Scientist: The target is a cassava (Manihot esculenta) protein annotated as Glu S. griseus protease inhibitor-like, and the binder is a nanobody.

Target sequence: MERRMDQEICPPGKWAWPELVGKDGKVAAAIIEKENKNVRAIVVSVNAPRDVMQLCHRVRVVVDENGKVVRTPIIG

Starting nanobody: EVQLVESGGGLVQAGGSLRLSCAASGSISKIFVMGWYRQAPGKQRVVVASIYDRGLITYSNSVKGRFTISRDNAKNTVYLQMNSLKPEDTAVYYCWLDTDDKNLYWGQGTQVTVSS

Structure prediction before any mutation:
């Protein structure tokens, strides 16, 4: 969804990382920022209050209590 | 500690122009990206324009060609020149920035009203 709103709105480049589900959150964040220099990856707990705002430079890496990625990281 | 102060909003007739300014004050780390979002009544806040420290500038399709974002790095100030304004540009415009250490800041918003 967010990728298509992004062609002239959000930074160009990779916008979704389905291959990172199950990986360590810190490792995933580093990979994301290496693969798209126009984003900042932020590790957040699945239990944290959710911000519904869409931000073009942000990728939320949602992790469980073991620090493992539980959702596909996407720009938003 | 960090404060974003917006100015330049107001009432203008369609076809007119406004220039928004947003100055960041306080002890602020290196800025990664800054810019403008807007929120029309009953709508969610959406991106208008962004300017990255790396030099990338992006615009939403609805404003491309009419709005120009710029920044003054010495003053930590971002500007939005809005030309050829339309009634659908009516919104509260929010300045924002994010830093290299991932600190996100928002301004209080400034109203822009475009009458037909």
């Amino acid at each position: 969804m967010e990728r298509r709103m992004d062609q002239e709105i959000c930074p160009p480049g990779k916008w979704a990382w389905p291959e990172l589900v199950g990986k360590d959150g810190k490792v995933a964040a580093a990979i994301i920022e290496k693969e798209n220099k126009n984003v900042r990856a932020i590790v957040v707990s699945v239990n944290a209050p959710r911000d519904v705002m869409q931000l073009c430079h942000r990728v939320r890496v949602v992790v469980d209590e073991n620090g493992k990625v539980v959702r596909t990281p996407i720009i938003g | 500690e960090v404060q974003l102060v917006e100015s330049g909003g107001g009432l203008v007739q369609a076809g007119g122009s406004l220039r928004l300014s947003c100055a960041a004050s306080g002890s602020i780390s290196k800025i990664f990206v800054m810019g403008w979002y807007r929120q029309a009544p009953g709508k969610q806040r959406v991106v208008v324009a962004s300017i990255y420290d790396r030099g990338l500038i992006t615009y939403s399709n609805s404003v491309k060609g009419r709005f120009t974002i710029s920044r003054d790095n010495a003053k930590n100030t971002v500007y939005l020149q809005m030309n050829s304004l339309k009634p659908e540009d009516t919104a509260v415009y929010y300045c924002w920035l994010d830093t290299d250490d991932k600190n996100l800041y928002w301004g209080q918003g400034t109203q822009v009203t475009v009458s037909s």

Where is the site?

Colleague: It spans the target's N-terminal loop, the loop and strand around Asn38 and Arg40, and the loop carrying Leu55 and His57. Nanobody residues are numbered sequentially along the chain. Every structure and outcome here is computed, and none is a measurement.

Scientist: What happens with methionine in place of both the nanobody's Leu56, in CDR2, and Lys102, in CDR3?

Colleague: The design scores about level with the start, which remains the incumbent. Met102 gives up lysine's salt bridge to target Glu33 and packs against Arg40, His57 and Arg58, while Met56 rests on target Pro11. The nanobody shifts, gaining contacts with target Glu8 and losing some with Met53, Leu55 and Cys56, so the changes may cancel.

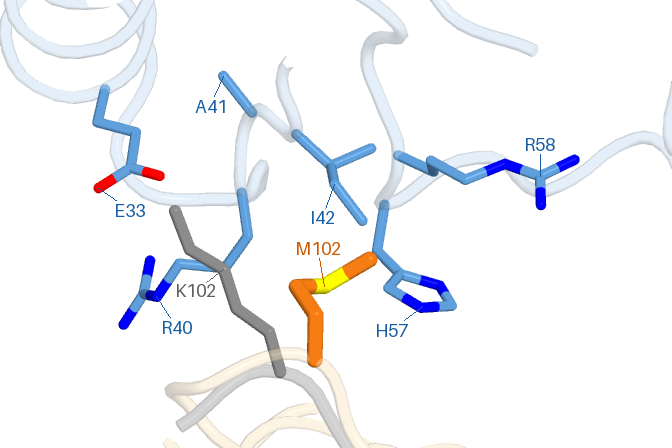
Methionine (orange) in place of Lys102 (gray), with target residues in blue, including Glu33, Arg40 and His57. Dashes in these pictures mark polar contacts in a single prediction; some don't hold up in repeat predictions, and the text doesn't count them.

Scientist: And phenylalanine in place of Tyr52 with asparagine in place of Arg54, both in CDR2?

Colleague: That comes out far behind in the prediction, with no reliable placement on the target. In the incumbent, Tyr52 touches target Pro11 and Asn38, and Arg54 lies against Lys37. Losing the hydroxyl or the long side chain could be responsible.

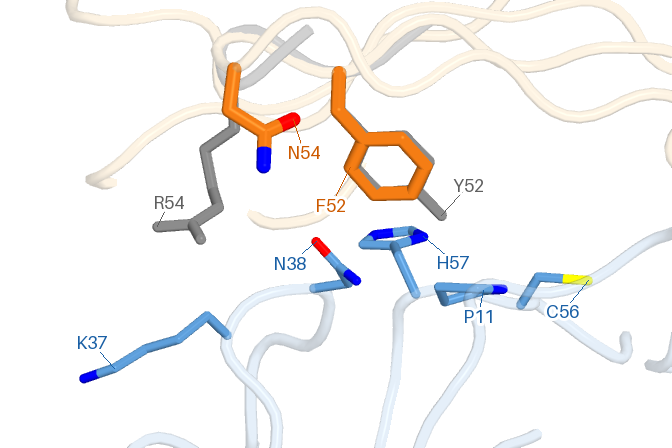
Phe52 and Asn54 laid onto the earlier pose, near target Pro11, Lys37 and Asn38.

Scientist: Threonine in place of Arg54, with asparagine in place of CDR3's Asp100?

Colleague: It is a poorer predicted binder, and its position is uncertain. Besides changing the contact with target Lys37, it removes the charge that pairs Asp100 with target Arg40. Asparagine has a similar shape but cannot form that salt bridge.

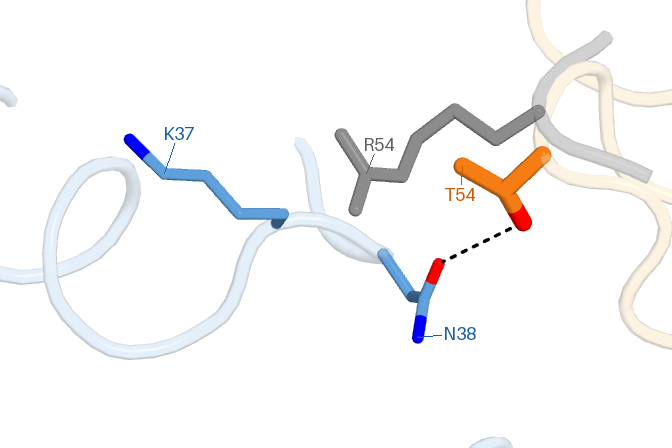
Threonine in place of Arg54, with target Lys37 and Asn38.

Scientist: What about aspartate in place of Phe32, in CDR1, and tryptophan in place of Thr99, in CDR3?

Colleague: They are predicted to weaken binding sharply, and no dependable pose emerges. Phe32 covers target Asn38, Val39 and Arg40, a surface that a small carboxylate probably cannot fill. Thr99 only grazes Arg40, and tryptophan adds much bulk there.

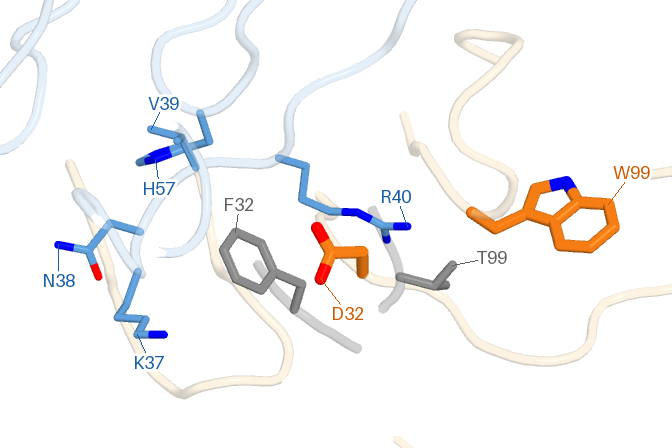
Asp32 and Trp99, with target Asn38, Val39 and Arg40.

Scientist: Phenylalanine in place of CDR2's Tyr59, and histidine in place of CDR3's Asp98?

Colleague: This design comes out far ahead in the prediction and becomes the incumbent. Tyr59 hardly reaches target Ile9, whereas Phe59 forms a backbone-to-backbone hydrogen bond with it. His98 keeps a hydrogen bond to target His57 and adds packing on Arg40. The framework also resettles: nanobody Arg38 forms a salt bridge with target Asp6, and Val46 and Val47 meet target Asp6 and Glu8. Nanobody Tyr37 lets go of target Leu55 and Cys56, and Val47 leaves Ile9. A closer fit to the N-terminal loop may explain the gain.

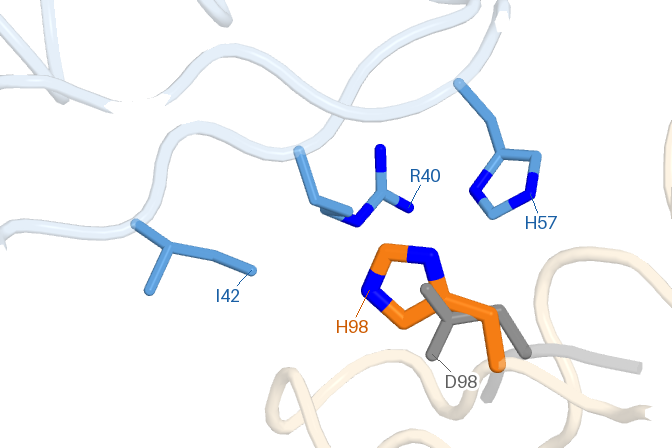
Histidine in place of Asp98, with target Arg40, Ile42 and His57.

Scientist: From there, lysine in place of Arg54, and aspartate back in place of His98?

Colleague: It scores above the incumbent and takes over, carrying Phe59 forward. Lys54 has no steady partner, where arginine touches target Lys37. Asp98 hydrogen-bonds to target His57 but lacks histidine's packing on Arg40. These contacts don't explain the improvement, though the earlier gain evidently does not require His98.

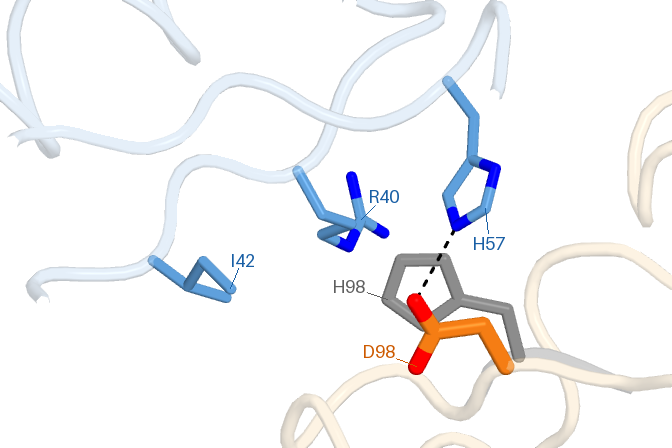
Aspartate in place of His98, with target Arg40, Ile42 and His57.

Scientist: Threonine in place of Phe32 and asparagine in place of Val33?

Colleague: The design scores far below the new incumbent and has no trustworthy pose. Phe32 now lies across target Asn38, Arg40 and His57, with Val33 also against His57. Two small polar residues probably cover that patch poorly.

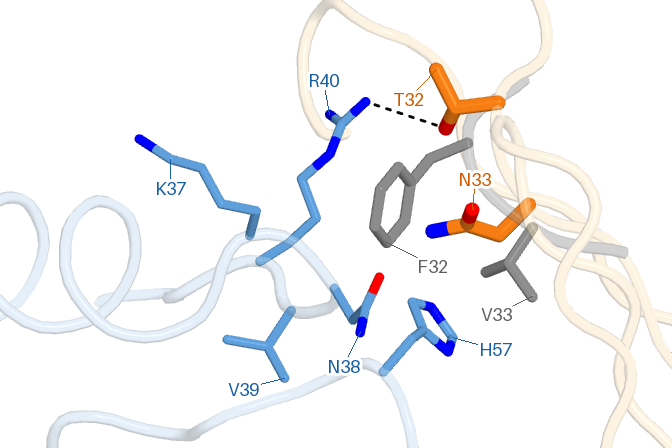
Thr32 and Asn33, with target Asn38, Arg40 and His57.

Scientist: Methionine in place of Phe32, with isoleucine in place of CDR2's Ser50?

Colleague: Predicted binding is much weaker, and the placement is unresolved. Methionine is hydrophobic but lacks phenylalanine's flat face, and isoleucine cannot supply Ser50's side-chain hydrogen bond to target Glu8. Either loss could matter.

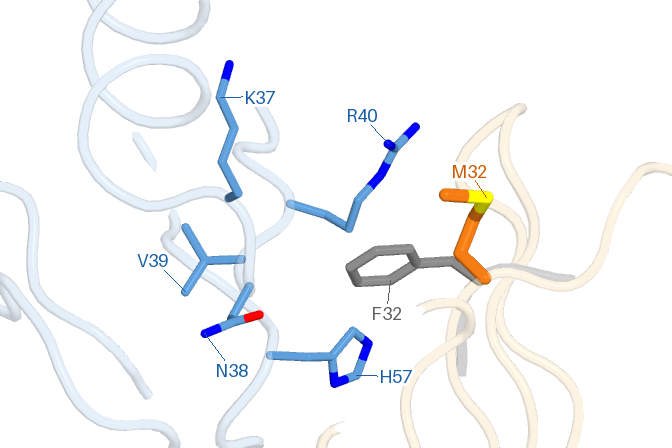
Methionine in place of Phe32, with target Asn38, Arg40 and His57.

Scientist: Arginine in place of both Phe32 and Lys102?

Colleague: That is a far poorer predicted binder, without a settled pose. Arg32 would bring positive charge close to target Arg40. Arg102 keeps its charge, but may not reproduce lysine's combined hold on target Glu33 and the backbone of Ala41.

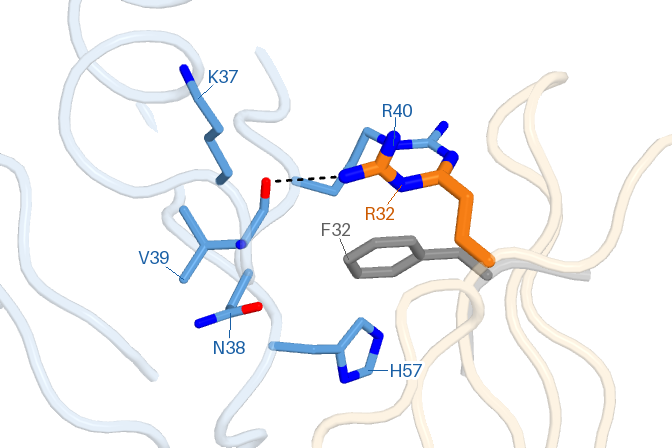
Arginine in place of Phe32, with target Asn38, Arg40 and His57.

Scientist: Tyrosine in place of Asp98 and threonine in place of Leu104, both in CDR3?

Colleague: The pair falls well behind in the prediction, leaving the arrangement uncertain. Tyrosine may be too large for Asp98's spot against target His57, and threonine offers less hydrophobic surface than Leu104 presents to target Leu55.

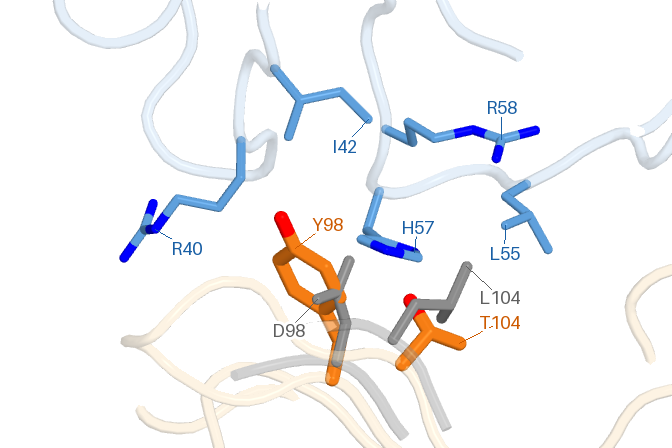
Tyr98 and Thr104, with target Arg40, Leu55 and His57.

Scientist: Tryptophan in place of Phe32, and glutamate in place of Asp98?

Colleague: It scores far below the incumbent, with no convincing pose. Each edit preserves the chemistry but enlarges a side chain that touches target His57, so the space there may be tight.

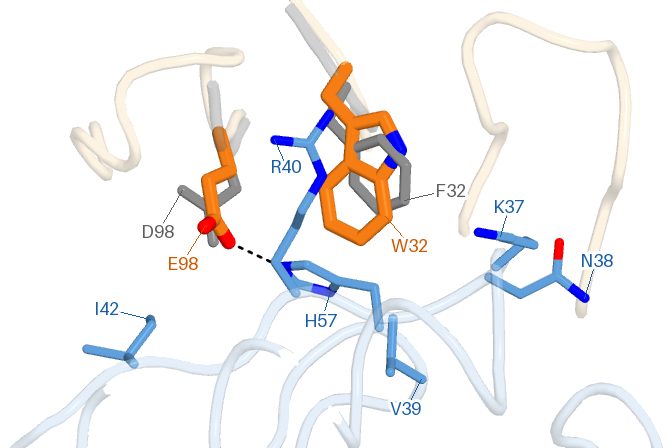
Trp32 and Glu98, with target Asn38, Arg40 and His57.

Scientist: Isoleucine in place of Val33 and leucine in place of Phe59?

Colleague: This comes out behind in the prediction. Ile33 still packs on target His57, but Leu59 loses the backbone hydrogen bond to Ile9. Nanobody Val46 and Leu56 also part from target Gln7 and Asn38. The ring at 59 may help position the backbone.

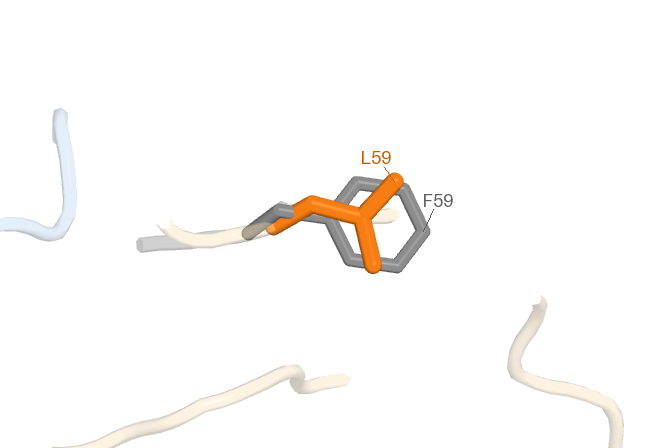
Leucine in place of Phe59, with no target residue close enough to draw.

Scientist: Arginine in place of Lys102, with lysine in place of Leu104?

Colleague: Together they are predicted to weaken binding greatly. Arg102 retains the salt bridge to target Glu33, but loses the Ala41 backbone bond and sits against the like-charged Arg40. Lys104 leaves target Leu55 and merely brushes Ile42. Nanobody Thr58 and Trp106 lose target Pro11 and Met53 too. Keeping the salt bridge is apparently not enough.

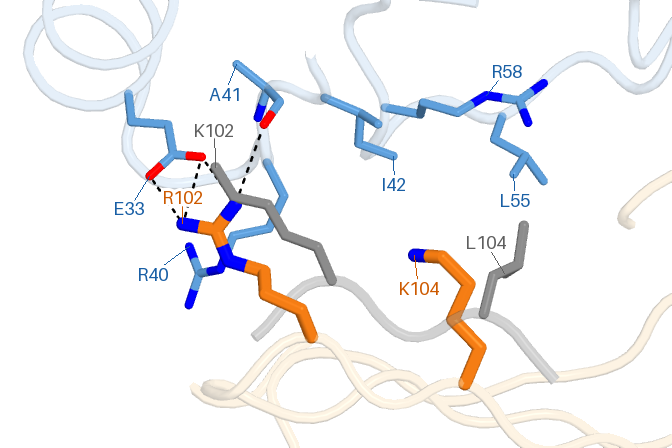
Arg102 and Lys104, with target Glu33, Arg40, Ala41 and Leu55.

Scientist: Tyrosine in place of Val33 and valine in place of Leu104?

Colleague: The result is a much poorer predicted binder that cannot be placed with confidence. Tyrosine could crowd target His57, where Val33 fits, while the shorter Val104 might fall short of target Leu55.

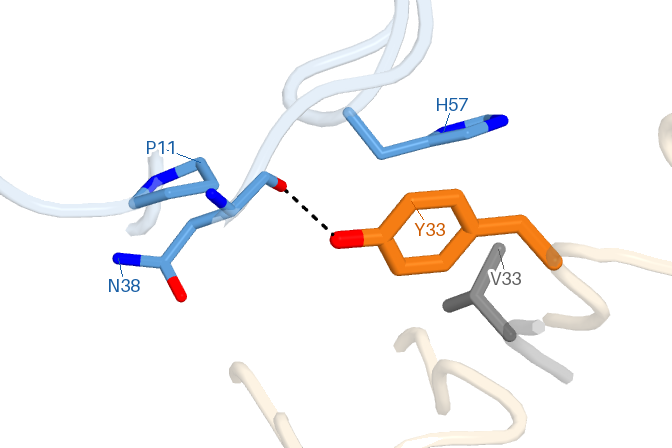
Tyrosine in place of Val33, with target Pro11, Asn38 and His57.

Scientist: Tyrosine in place of Ser50 and asparagine in place of Tyr52?

Colleague: That scores far below the incumbent, and the pose is unreliable. A bulky ring replaces the small hydroxyl bonded to target Glu8, while the ring now resting on target His57 disappears. Both could disturb the fit of CDR2.

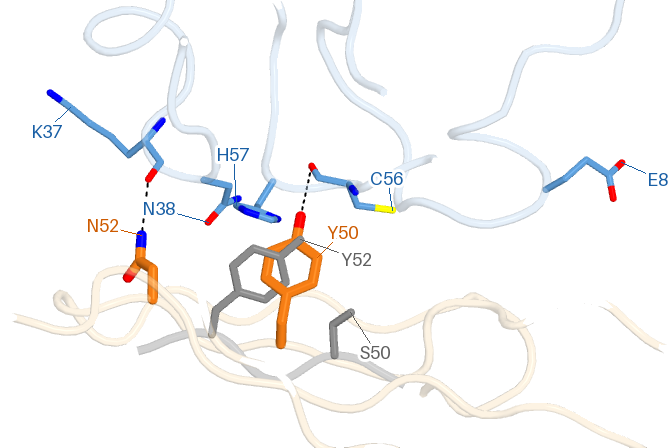
Tyr50 and Asn52, with target Glu8, Asn38 and His57.

Scientist: Glutamine in place of Tyr52 and histidine in place of Leu56?

Colleague: Predicted binding drops a long way. Gln52 trades packing on target His57 for a hydrogen bond to the Asn38 backbone, and His56 keeps Pro11 but loses Asn38. Nanobody Val47 gains target Met53, yet Arg38 and Val46 release target Asp6 and Gln7. The new contacts seem a poor exchange.

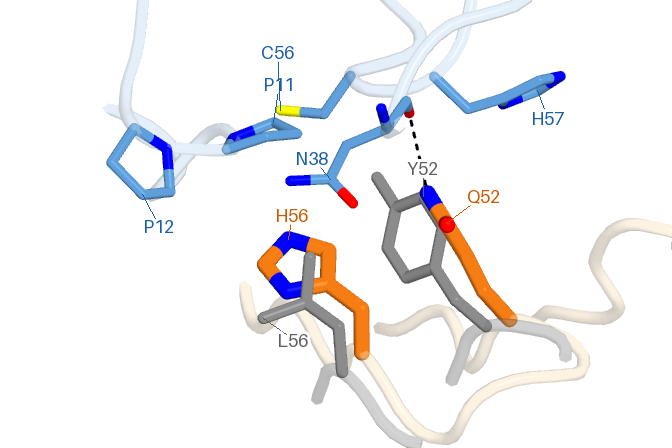
Gln52 and His56, with target Pro11, Asn38 and His57.

Scientist: Isoleucine in place of Phe32 and valine in place of Asp98?

Colleague: The design comes out far behind in the prediction, with no clear pose. Valine's side chain cannot hydrogen-bond to target His57, and branched isoleucine may not cover the same surface as the ring.

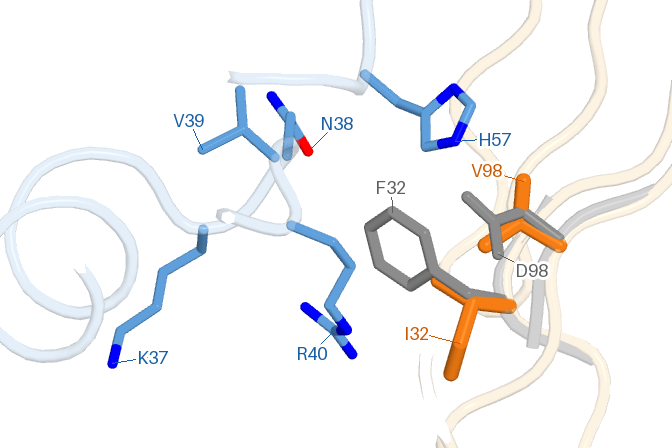
Ile32 and Val98 laid onto the earlier pose, near target Asn38, Arg40 and His57.

Scientist: Asparagine in place of Thr58 and lysine in place of Phe59?

Colleague: These CDR2 edits are predicted to weaken binding substantially. Asn58 packs on target Ile9 and Pro11 but lacks threonine's hydrogen bond to Glu8. Lys59 only skims Glu8 and Ile9, without the backbone bond. Nanobody Arg38 and Val46 lose target Asp6 and Gln7, suggesting a looser hold on the whole loop.

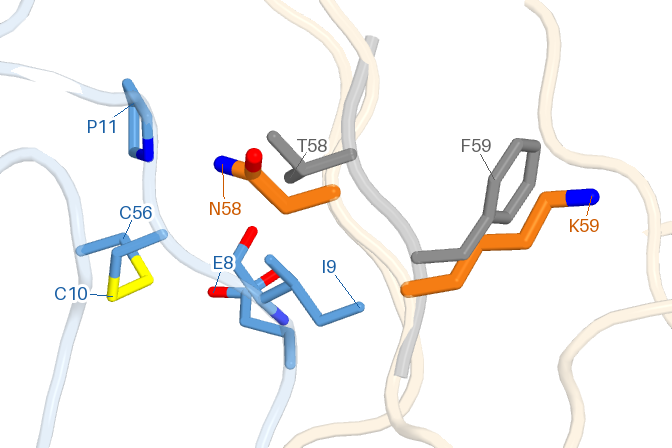
Asn58 and Lys59, with target Glu8, Ile9 and Pro11.

Scientist: Phenylalanine in place of Tyr52, and tyrosine back in place of Phe59?

Colleague: It scores far below the incumbent. Phe52 still touches target His57 and adds Asn38, and Tyr59 keeps the backbone bond to Ile9. Nanobody Val46 and Leu104 lose target Gln7 and Leu55, but the contacts hardly account for so large a drop.

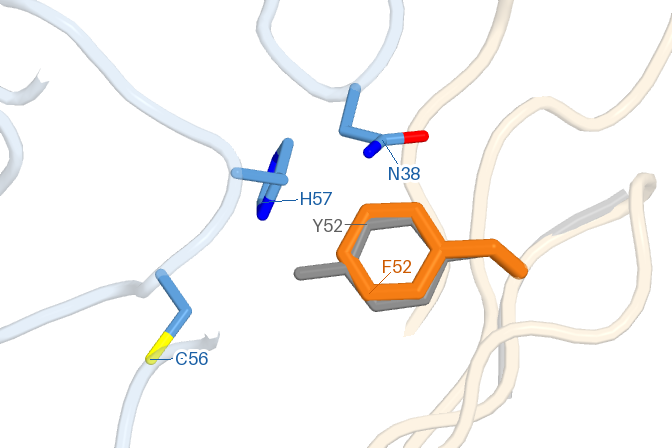
Phenylalanine in place of Tyr52, with target Asn38, Cys56 and His57.

Scientist: Which design is best overall?

Colleague: The one carrying lysine in place of Arg54 and phenylalanine in place of Tyr59. It is a far better predicted binder than the start, with a confidently modelled interface.

Final nanobody: EVQLVESGGGLVQAGGSLRLSCAASGSISKIFVMGWYRQAPGKQRVVVASIYDKGLITFSNSVKGRFTISRDNAKNTVYLQMNSLKPEDTAVYYCWLDTDDKNLYWGQGTQVTVSS

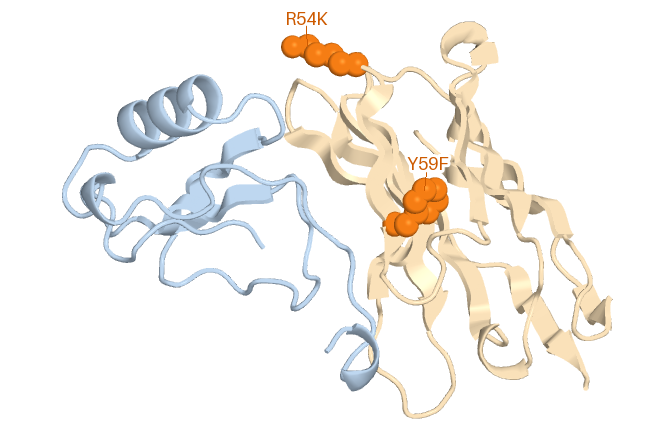
The final complex, with the target pale blue, the binder pale orange and the side chains that differ from the start as orange spheres.

Scientist: So what does this target want from a binder?

Colleague: The predictions favor a close hold on its N-terminal loop. Nanobody Phe59 pairs its backbone with target Ile9, the small hydroxyls of Ser50 and Thr58 bond to Glu8, and framework Arg38, Ser60, Asn61 and Ser62 engage the stretch from Met5 to Ile9.

Around target His57, they favor nanobody Phe32 and Tyr52 as rings, a compact Val33, and a hydrogen-bonding residue at 98, aspartate in the best design. Nanobody Asp100 and Lys102 complement the charges of target Arg40 and Glu33, while hydrophobic Trp96, Leu104 and Trp106 cover target Leu55 and Met53.

The predictions argue against replacing the rings at 32, 52 and 59, adding much bulk beside His57, bringing more positive charge near Arg40, or shortening or charging Leu104. Because the edits come in pairs, these preferences remain inferences for any single position.